The surface that this binder covered was made of a short helix, the strands beside it and the surrounding loops, with hydrophobic side chains lying among charged ones. It belonged to a bacterial protein annotated as phosphoribosylpyrophosphate synthetase, and the sequence used may represent just one domain.

The target sequence was: MILSQSNTLTEDIAAARVAGFTSDFMYRDGRLLCRTNDRWYQIKDLTLIEYCRHEGMNDPSDSSILFLIETNDSIKGCLTSAYGKDADTDLIDFVMSLEKKEK

The starting design, a minibinder of 94 residues, was: MLSKKERRRKMFRRLFKYVLMLYRIYGGDIDMVLKVIKRFARSNGYSEKDIKIFVEFFRKFLKEHGGNKEIEKNFEEYLKKYEKEFEKLVKEYQ

Co-folded model of the target and the binder:
């Protein structure tokens, strides 16, 4: 496992980069934009590798969620939820639609 | 065209794949996880009858296993086991 609840979000992003997850993803309207290569990826192109929740630092007690995702053209990157659990049902539904790496 | 039984089993497998992720994301709040399960199934066109069955199964599952790391380690074995348990519950609703 690359991510740990014992780490800060910053520490886990650094660990992900060491493990090759160096691209930065942004969710929009049912697709991911890779901000590193300016390509869009659809659900069928993506695999969820790992995830971890981190608590907000200065109240409100919003959590952030870090997702490690790999594309079918071998781009590895990070996606963060900036909204916490109640604010981003579309993102959660999107993630639930991805293939998940088998352990 | 998939049968109603096959569609229900397919959704069960998808929910089972993600239910422990949801549990950890929502800090162990079972009611919140079940709300997400309802909305996801409803958005995918499942009947309120099927949704009730999903909710009943996953409420019990999460009460027993929400923090159980063994399931993630042996996912395929547990999926097979709990798919059988789910089908038993489905029969009780018939």
């Amino acid at each position: 496992m690359i991510l740990s609840q014992s780490n800060t979000l910053t520490e886990d992003i650094a660990a992900a980069r060491v493990a090759g997850f160096t691209s930065d993803f942004m969710y929009r309207d049912g697709r991911l934009l890779c901000r590193t290569n300016d390509r869009w990826y659809q659900i069928k192109d993506l695999t969820l590798i790992e995830y971890c929740r981190h608590e907000g630092m200065n109240d409100p007690s919003d959590s952030s969620i870090l997702f490690l995702i790999e594309t079918n053209d071998s781009i590895k990157g990070c996606l963060t939820s900036a909204y916490g659990k109640d604010a981003d049902t579309d993102l959660i539904d999107f993630v639930m639609s991805l293939e998940k790496k088998e352990k | 065209m998939l049968s109603k039984k096959e569609r229900r089993r397919k959704m069960f497998r998808r929910l089972f794949k993600y239910v422990l992720m949801l549990y950890r994301i929502y800090g162990g709040d079972i009611d919140m996880v079940l709300k997400v399960i309802k909305r996801f199934a409803r958005s995918n066109g499942y009947s309120e009858k099927d949704i009730k069955i999903f909710v009943e199964f996953f409420r019990k599952f999460l009460k027993e296993h929400g923090g159980n790391k063994e399931i993630e380690k042996n996912f395929e074995e547990y999926l097979k086991k709990y798919e059988k348990e789910f089908e038993k519950l489905v029969k009780e609703y018939q």

Every structure and binding outcome here was predicted by computation, and none was measured in an experiment.

In the starting model, the binder laid its first two helices against the target. Each mutant was made from the running best and compared with it, and the starting design held that place at the outset.

The R14I mutation was predicted to diminish binding sharply. Arg14, on the binder's first helix, had rested against target Ser97 and hydrogen-bonded to the backbone of Met96 and Ser97, at the end of the target helix. With isoleucine, the binder could not be placed reliably. A helix end exposes carbonyl oxygens, which probably suited arginine and gained nothing from a hydrocarbon side chain.

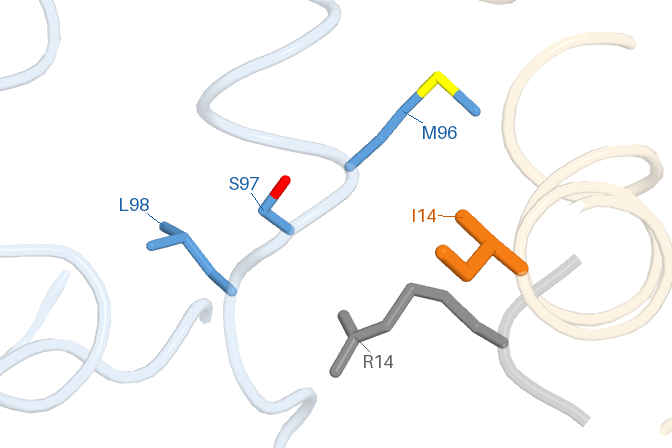
The R14I site, with the old side chain in gray, the new one in orange and target Met96, Ser97 and Leu98 in blue. Each close-up shows one of several predicted models, with close polar atoms joined by dashes; the text follows the consensus of the predictions, so the two can differ.

R14S, at the same position, was also predicted to diminish binding greatly, and it left the binding mode uncertain. Serine can donate a hydrogen bond, but it was presumably too short to reach the target backbone that arginine had engaged.

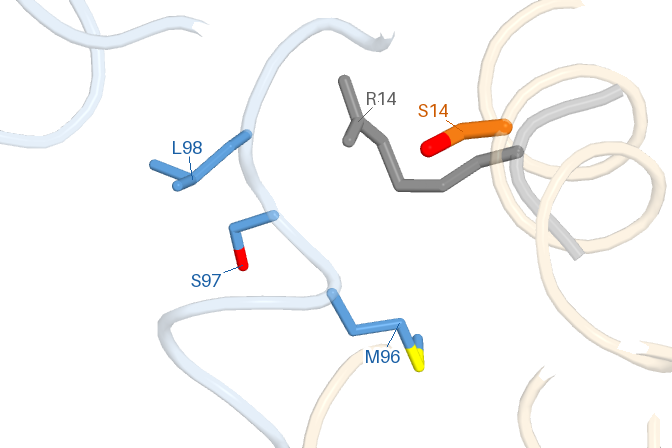
R14S beside target Met96, Ser97 and Leu98.

For Y18L+G27E, predicted binding was much diminished. Tyr18, on the binder's first helix, had nestled among target Leu48, Val95, Met96 and Lys100 while hydrogen-bonding to the backbone of Val95 and Leu98. Binder Gly27, in the following loop, had only grazed target Arg53. No dependable complex emerged. Losing tyrosine's ring and hydroxyl was a plausible cause, though the pair did not isolate it.

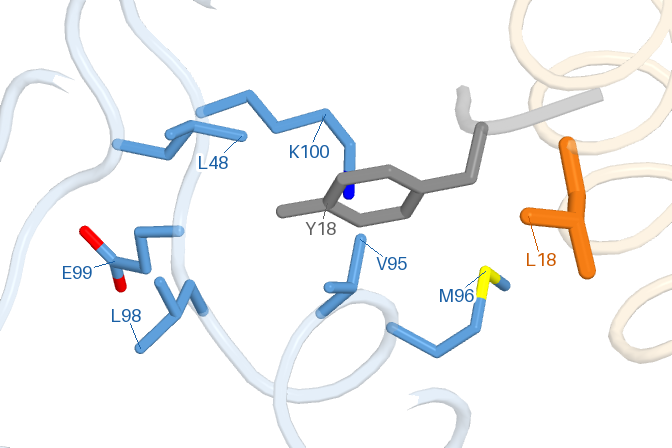
Y18L among target Leu48, Val95, Met96, Leu98 and Lys100.

The mutant I25F+R39L was predicted to diminish binding severely. Binder Ile25 had leaned on Ile65 in a target strand, with its backbone hydrogen-bonded to target Arg53. Arg39, on the binder's second helix, had touched target Thr89 and formed a salt bridge with Asp93. Either added bulk or lost charge could have mattered, and the modelled complex was too uncertain to say.

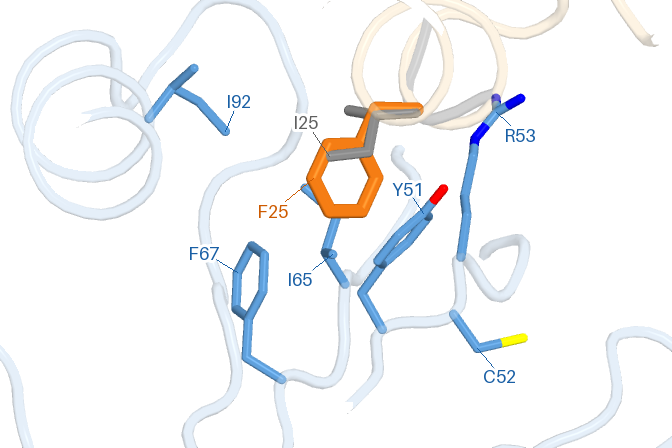
I25F, laid onto the earlier design's pose, near target Arg53, Ile65, Phe67 and Ile92.

With F40I, the prediction was a steep drop in binding. Phe40, on the binder's second helix, had lain across Asp93 and Met96 of the target helix, and the mutant found no convincing fit. Isoleucine is hydrophobic too, so the ring's reach and flat face seemed to be what counted.

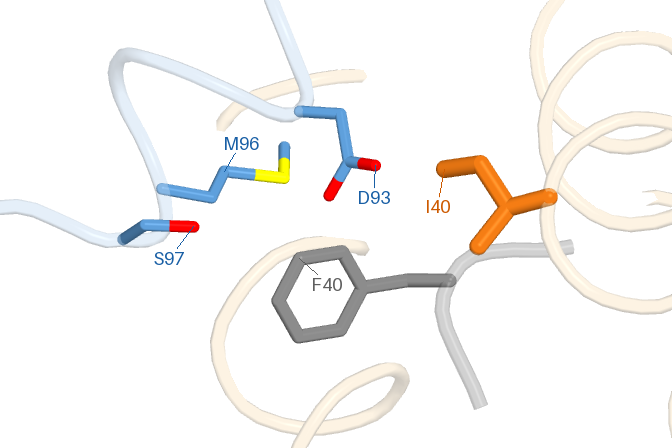
F40I opposite target Asp93, Met96 and Ser97.

R24I was predicted to diminish binding by a wide margin. Arg24, late in the binder's first helix, had merely brushed target Gln5, Tyr51 and Arg53, yet replacing it left no trustworthy arrangement of the two chains. Such faint contacts did not explain so large a loss.

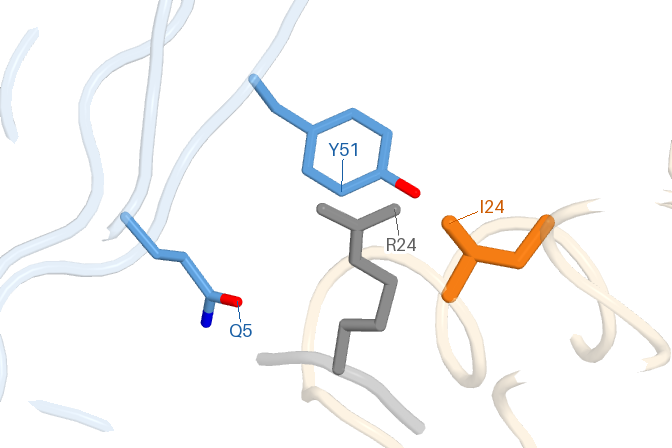
R24I, superimposed on the earlier design's pose, with target Gln5 and Tyr51.

The S43K mutation was predicted to boost binding. Ser43, on the binder's second helix, had made no lasting contact, whereas lysine formed salt bridges with target Asp90 and Asp93. A long, positive side chain apparently suited this acidic stretch of helix. The backbone of binder Arg24 also gained a hydrogen bond to target Arg53, and this mutant became the running best.

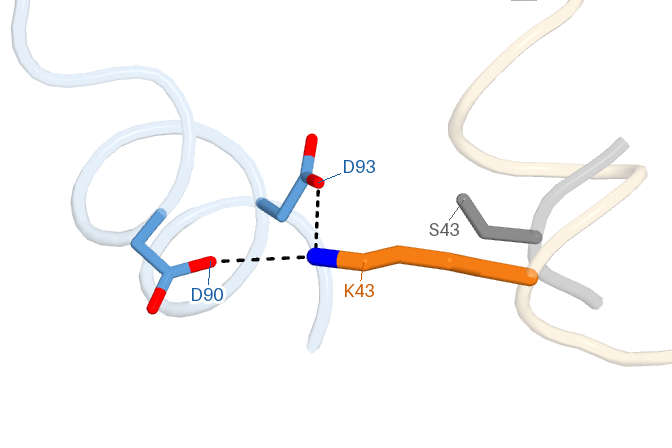
S43K facing target Asp90 and Asp93.

On that background, I25W was predicted to diminish binding substantially. Binder Ile25 had been sitting against target Ile65 and Tyr83, and tryptophan kept those neighbors while adding Phe67 and Ile92. However, binder Lys43 lost its salt bridge to target Asp90. The large ring may have nudged the binder out of position despite touching more of the target.

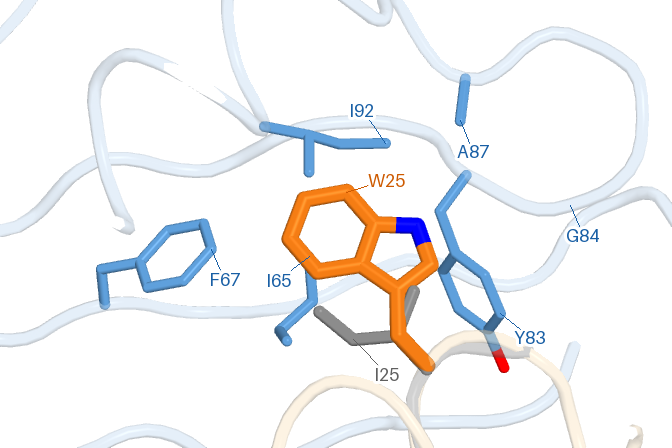
I25W among target Ile65, Phe67, Tyr83 and Ile92.

R39K left predicted binding greatly diminished. Binder Arg39 had met target Thr89 and paired with Asp93, but the lysine version could not be docked with any certainty. Since the charge was unchanged, the site probably depended on arginine's extra length or its broad, hydrogen-bonding guanidinium group.

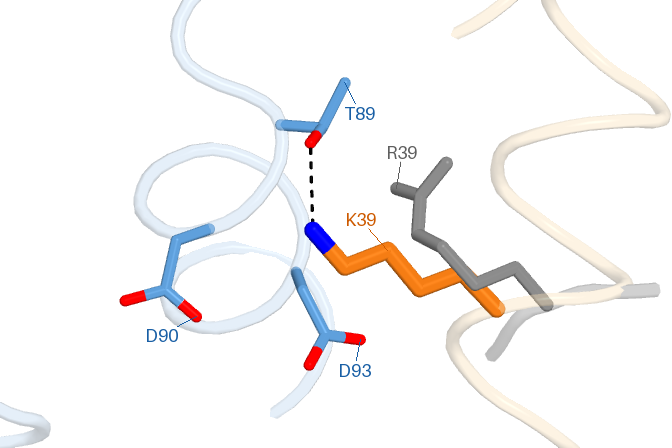
R39K alongside target Thr89, Asp90 and Asp93.

For R24Q, the prediction was a boost in binding. Binder Arg24 had hydrogen-bonded to target Tyr51 and, through its own backbone, to Arg53. Glutamine settled against target Gln5 and Tyr51 and bonded to the backbone of Arg53, while binder Ile25 picked up target Phe67. A neutral amide may have fitted better beside the target's positive arginine, while offering hydrogen bonds that isoleucine could not. The mutation joined S43K in the running best.

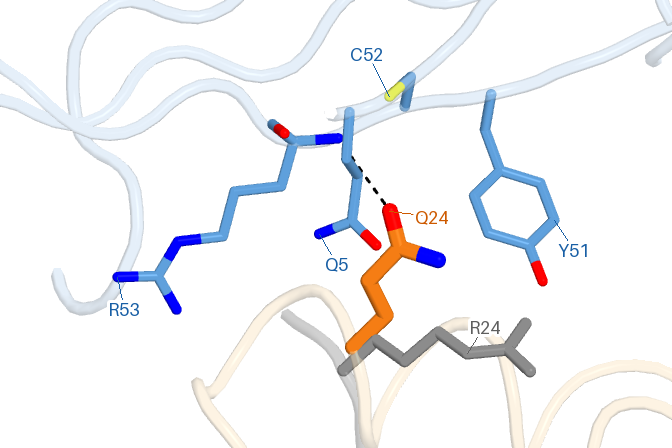
R24Q next to target Gln5, Tyr51, Cys52 and Arg53.

Together, M21R+Q24R were predicted to diminish binding drastically, and they yielded no credible complex. Met21, on the binder's first helix, had covered target Tyr51 and Val95, a largely nonpolar spot where a charge would probably be costly. The other mutation undid the favorable glutamine, so the loss could not be assigned to position 21 alone.

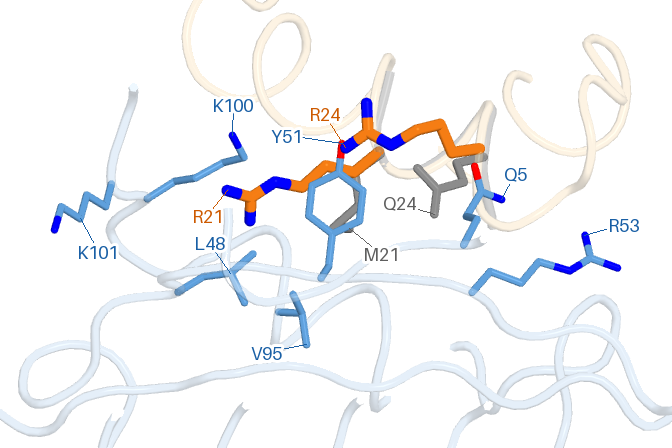
M21R+Q24R, laid onto the earlier design's pose, with target Gln5, Leu48, Tyr51, Arg53 and Val95.

Q24W was predicted to diminish binding heavily. Tryptophan spread over target Gln5, Tyr51, Cys52 and Arg53, and its backbone bonded to Arg53, but glutamine's side-chain bond to the target backbone was gone. Binder Tyr26 gained contact with target Gly84 as binder Ile25 lost target Phe67. This position seemed to prefer a modest polar group to hydrophobic bulk.

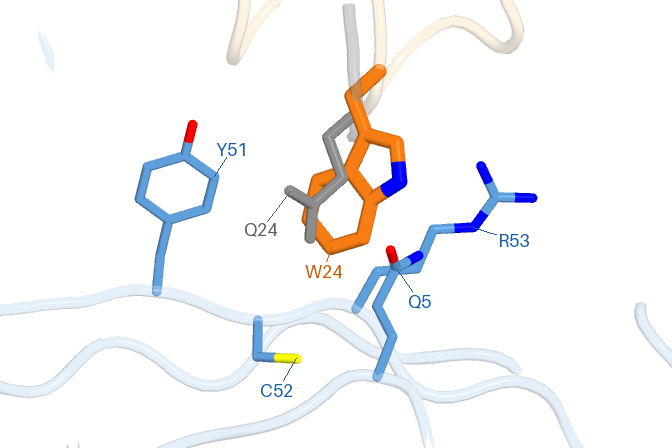
Q24W against target Gln5, Tyr51, Cys52 and Arg53.

The pair G27E+F75P was predicted to boost binding. Where the binder's loop glycine had skimmed target Arg53, glutamate lay against Tyr83 and Gly84 in a target loop. Phe75, on the binder's fifth helix, had contacted target Glu102, whereas proline only just reached Lys100.

Elsewhere, binder Arg14 gained a salt bridge to target Glu99, the backbone of binder Gln24 bonded to target Arg53, and binder Ile25 made a backbone-to-backbone hydrogen bond with target Gly84. In exchange, binder Lys17 eased off target Lys100, and Gln24 left target Gln5 and Tyr51. The interface appeared to have resettled, and neither mutation could take sole credit. Both were carried into the running best.

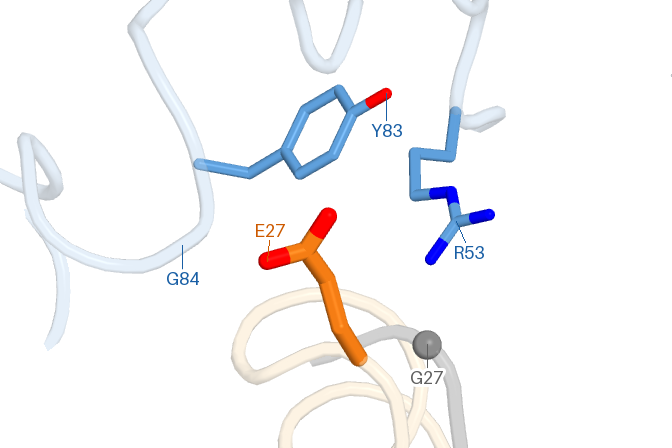
G27E near target Arg53, Tyr83 and Gly84.

R14I, made in this new setting, was again predicted to diminish binding sharply. Binder Arg14 had been touching target Ser97, bonding to the backbone of Met96, Ser97 and Leu98, and pairing with Glu99. Isoleucine managed only a glancing contact with Met96, and binder Tyr18 stopped packing against target Val95, which suggested that arginine also steadied its neighbor one turn along the helix.

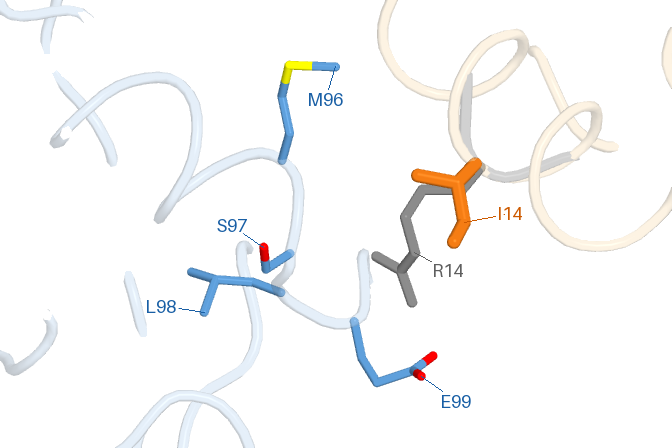
R14I with target Met96, Ser97, Leu98 and Glu99.

With S3T+R14I, predicted binding fell far below that of the running best. Position 3, near the binder's amino terminus, had no persistent target contact as either serine or threonine. Isoleucine again forfeited arginine's polar network, and binder Tyr18 again lost its packing against target Val95. R14I probably accounted for the result, having done much the same alone.

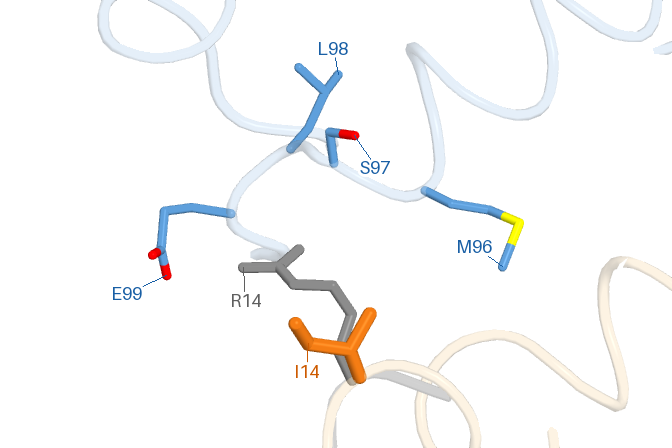
The R14I site of S3T+R14I, with target Met96, Ser97, Leu98 and Glu99.

Y26S+R39N was predicted to diminish binding greatly. Tyr26, ending the binder's first helix, had rested on target Ala87, and serine hydrogen-bonded to Tyr83 instead. Binder Arg39 had bonded to target Thr89 and bridged to Asp90 and Asp93, none of which the short, neutral asparagine retained. Among other shifts, binder Arg14 parted from target Glu99, and binder Met21 from target Val95. Abandoning the acidic patch was a likely contributor, although both mutations could have played a part.

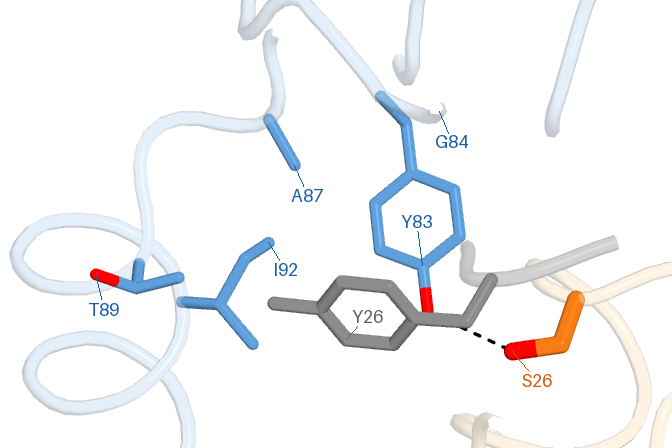
Y26S amid target Tyr83, Gly84, Ala87, Thr89 and Ile92.

In the mutant I25Y+E72Y, computed binding was severely diminished. Tyrosine at binder position 25 kept isoleucine's contacts, reached target Ala82 and Ala87, and hydrogen-bonded to Ser81 and the Ala82 backbone. Glu72, on the binder's fourth helix, had touched and hydrogen-bonded to target Tyr51, but its replacement made no stable contact. Binder Glu27 also lost target Gly84, and binder Arg39 lost its bonds to target Thr89 and Asp90. A ring at position 25 may again have displaced its neighbors, though the lost glutamate could matter as much.

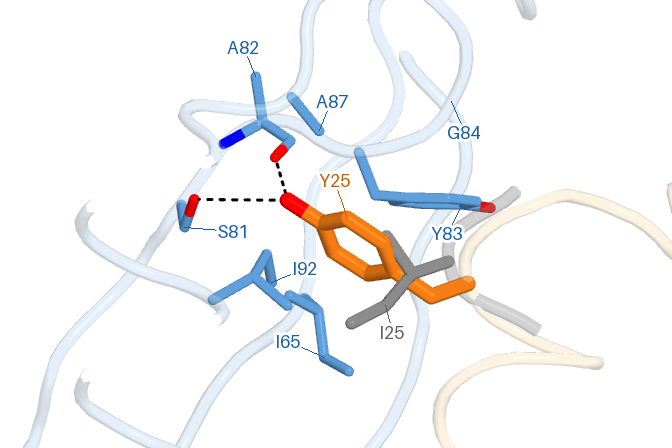
I25Y surrounded by target Ile65, Ser81, Ala82, Tyr83, Gly84, Ala87 and Ile92.

K17N+Y18I was predicted to diminish binding by a large amount. Binder Lys17 had scarcely met target Lys100, and asparagine stayed clear of the target. Isoleucine at binder position 18 kept only target Met96 from tyrosine's pocket and had no hydroxyl to offer the backbone. Binder Arg14 also lost its bonds to target Leu98 and Glu99, and new contacts from binder Met21 and Val36 evidently did not compensate. Tyr18 looked like the greater loss, although it was never mutated alone.

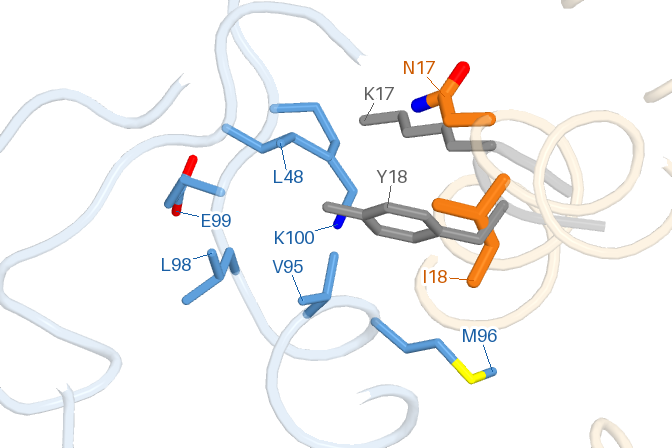
K17N+Y18I by target Leu48, Val95, Met96, Leu98, Glu99 and Lys100.

The best design overall therefore carried R24Q+G27E+S43K+F75P. It was predicted to bind far better than the starting design, and its interface was modelled with confidence.

Its sequence was: MLSKKERRRKMFRRLFKYVLMLYQIYEGDIDMVLKVIKRFARKNGYSEKDIKIFVEFFRKFLKEHGGNKEIEKNPEEYLKKYEKEFEKLVKEYQ

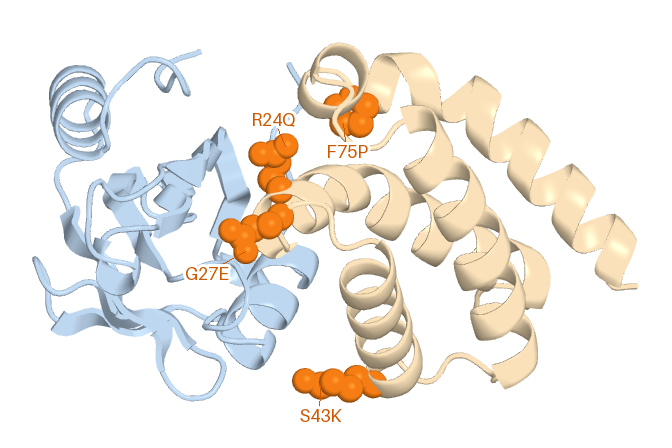
The whole final complex, with the target in pale blue, the binder in pale orange and the side chains that differ from the start as orange spheres.

So what did this target want from a binder? On the binder's first helix, the predictions favored arginine at 14 and tyrosine at 18, both able to hydrogen-bond to the backbone where the target helix ended. Beside them, nonpolar Met21 and Leu22 covered target Tyr51, Val95 and Met96. Position 24 fared best with neutral, polar glutamine, and position 25 with a compact isoleucine against target Ile65, Tyr83 and Ile92.

On the second helix, the predictions favored arginine at 39 and lysine at 43, facing the acidic patch of target Asp90 and Asp93, with aromatic Phe40 over target Met96. Glutamate at binder position 27 and proline at 75 were supported only as a pair.

The predictions argued against shortening the binder's arginines at 14 and 39, trading its rings at 18 and 40 for aliphatic side chains, or crowding 24 and 25 with aromatic ones, and more tentatively against a charge at 21. On this surface, a larger side chain often touched more of the target and still diminished predicted binding.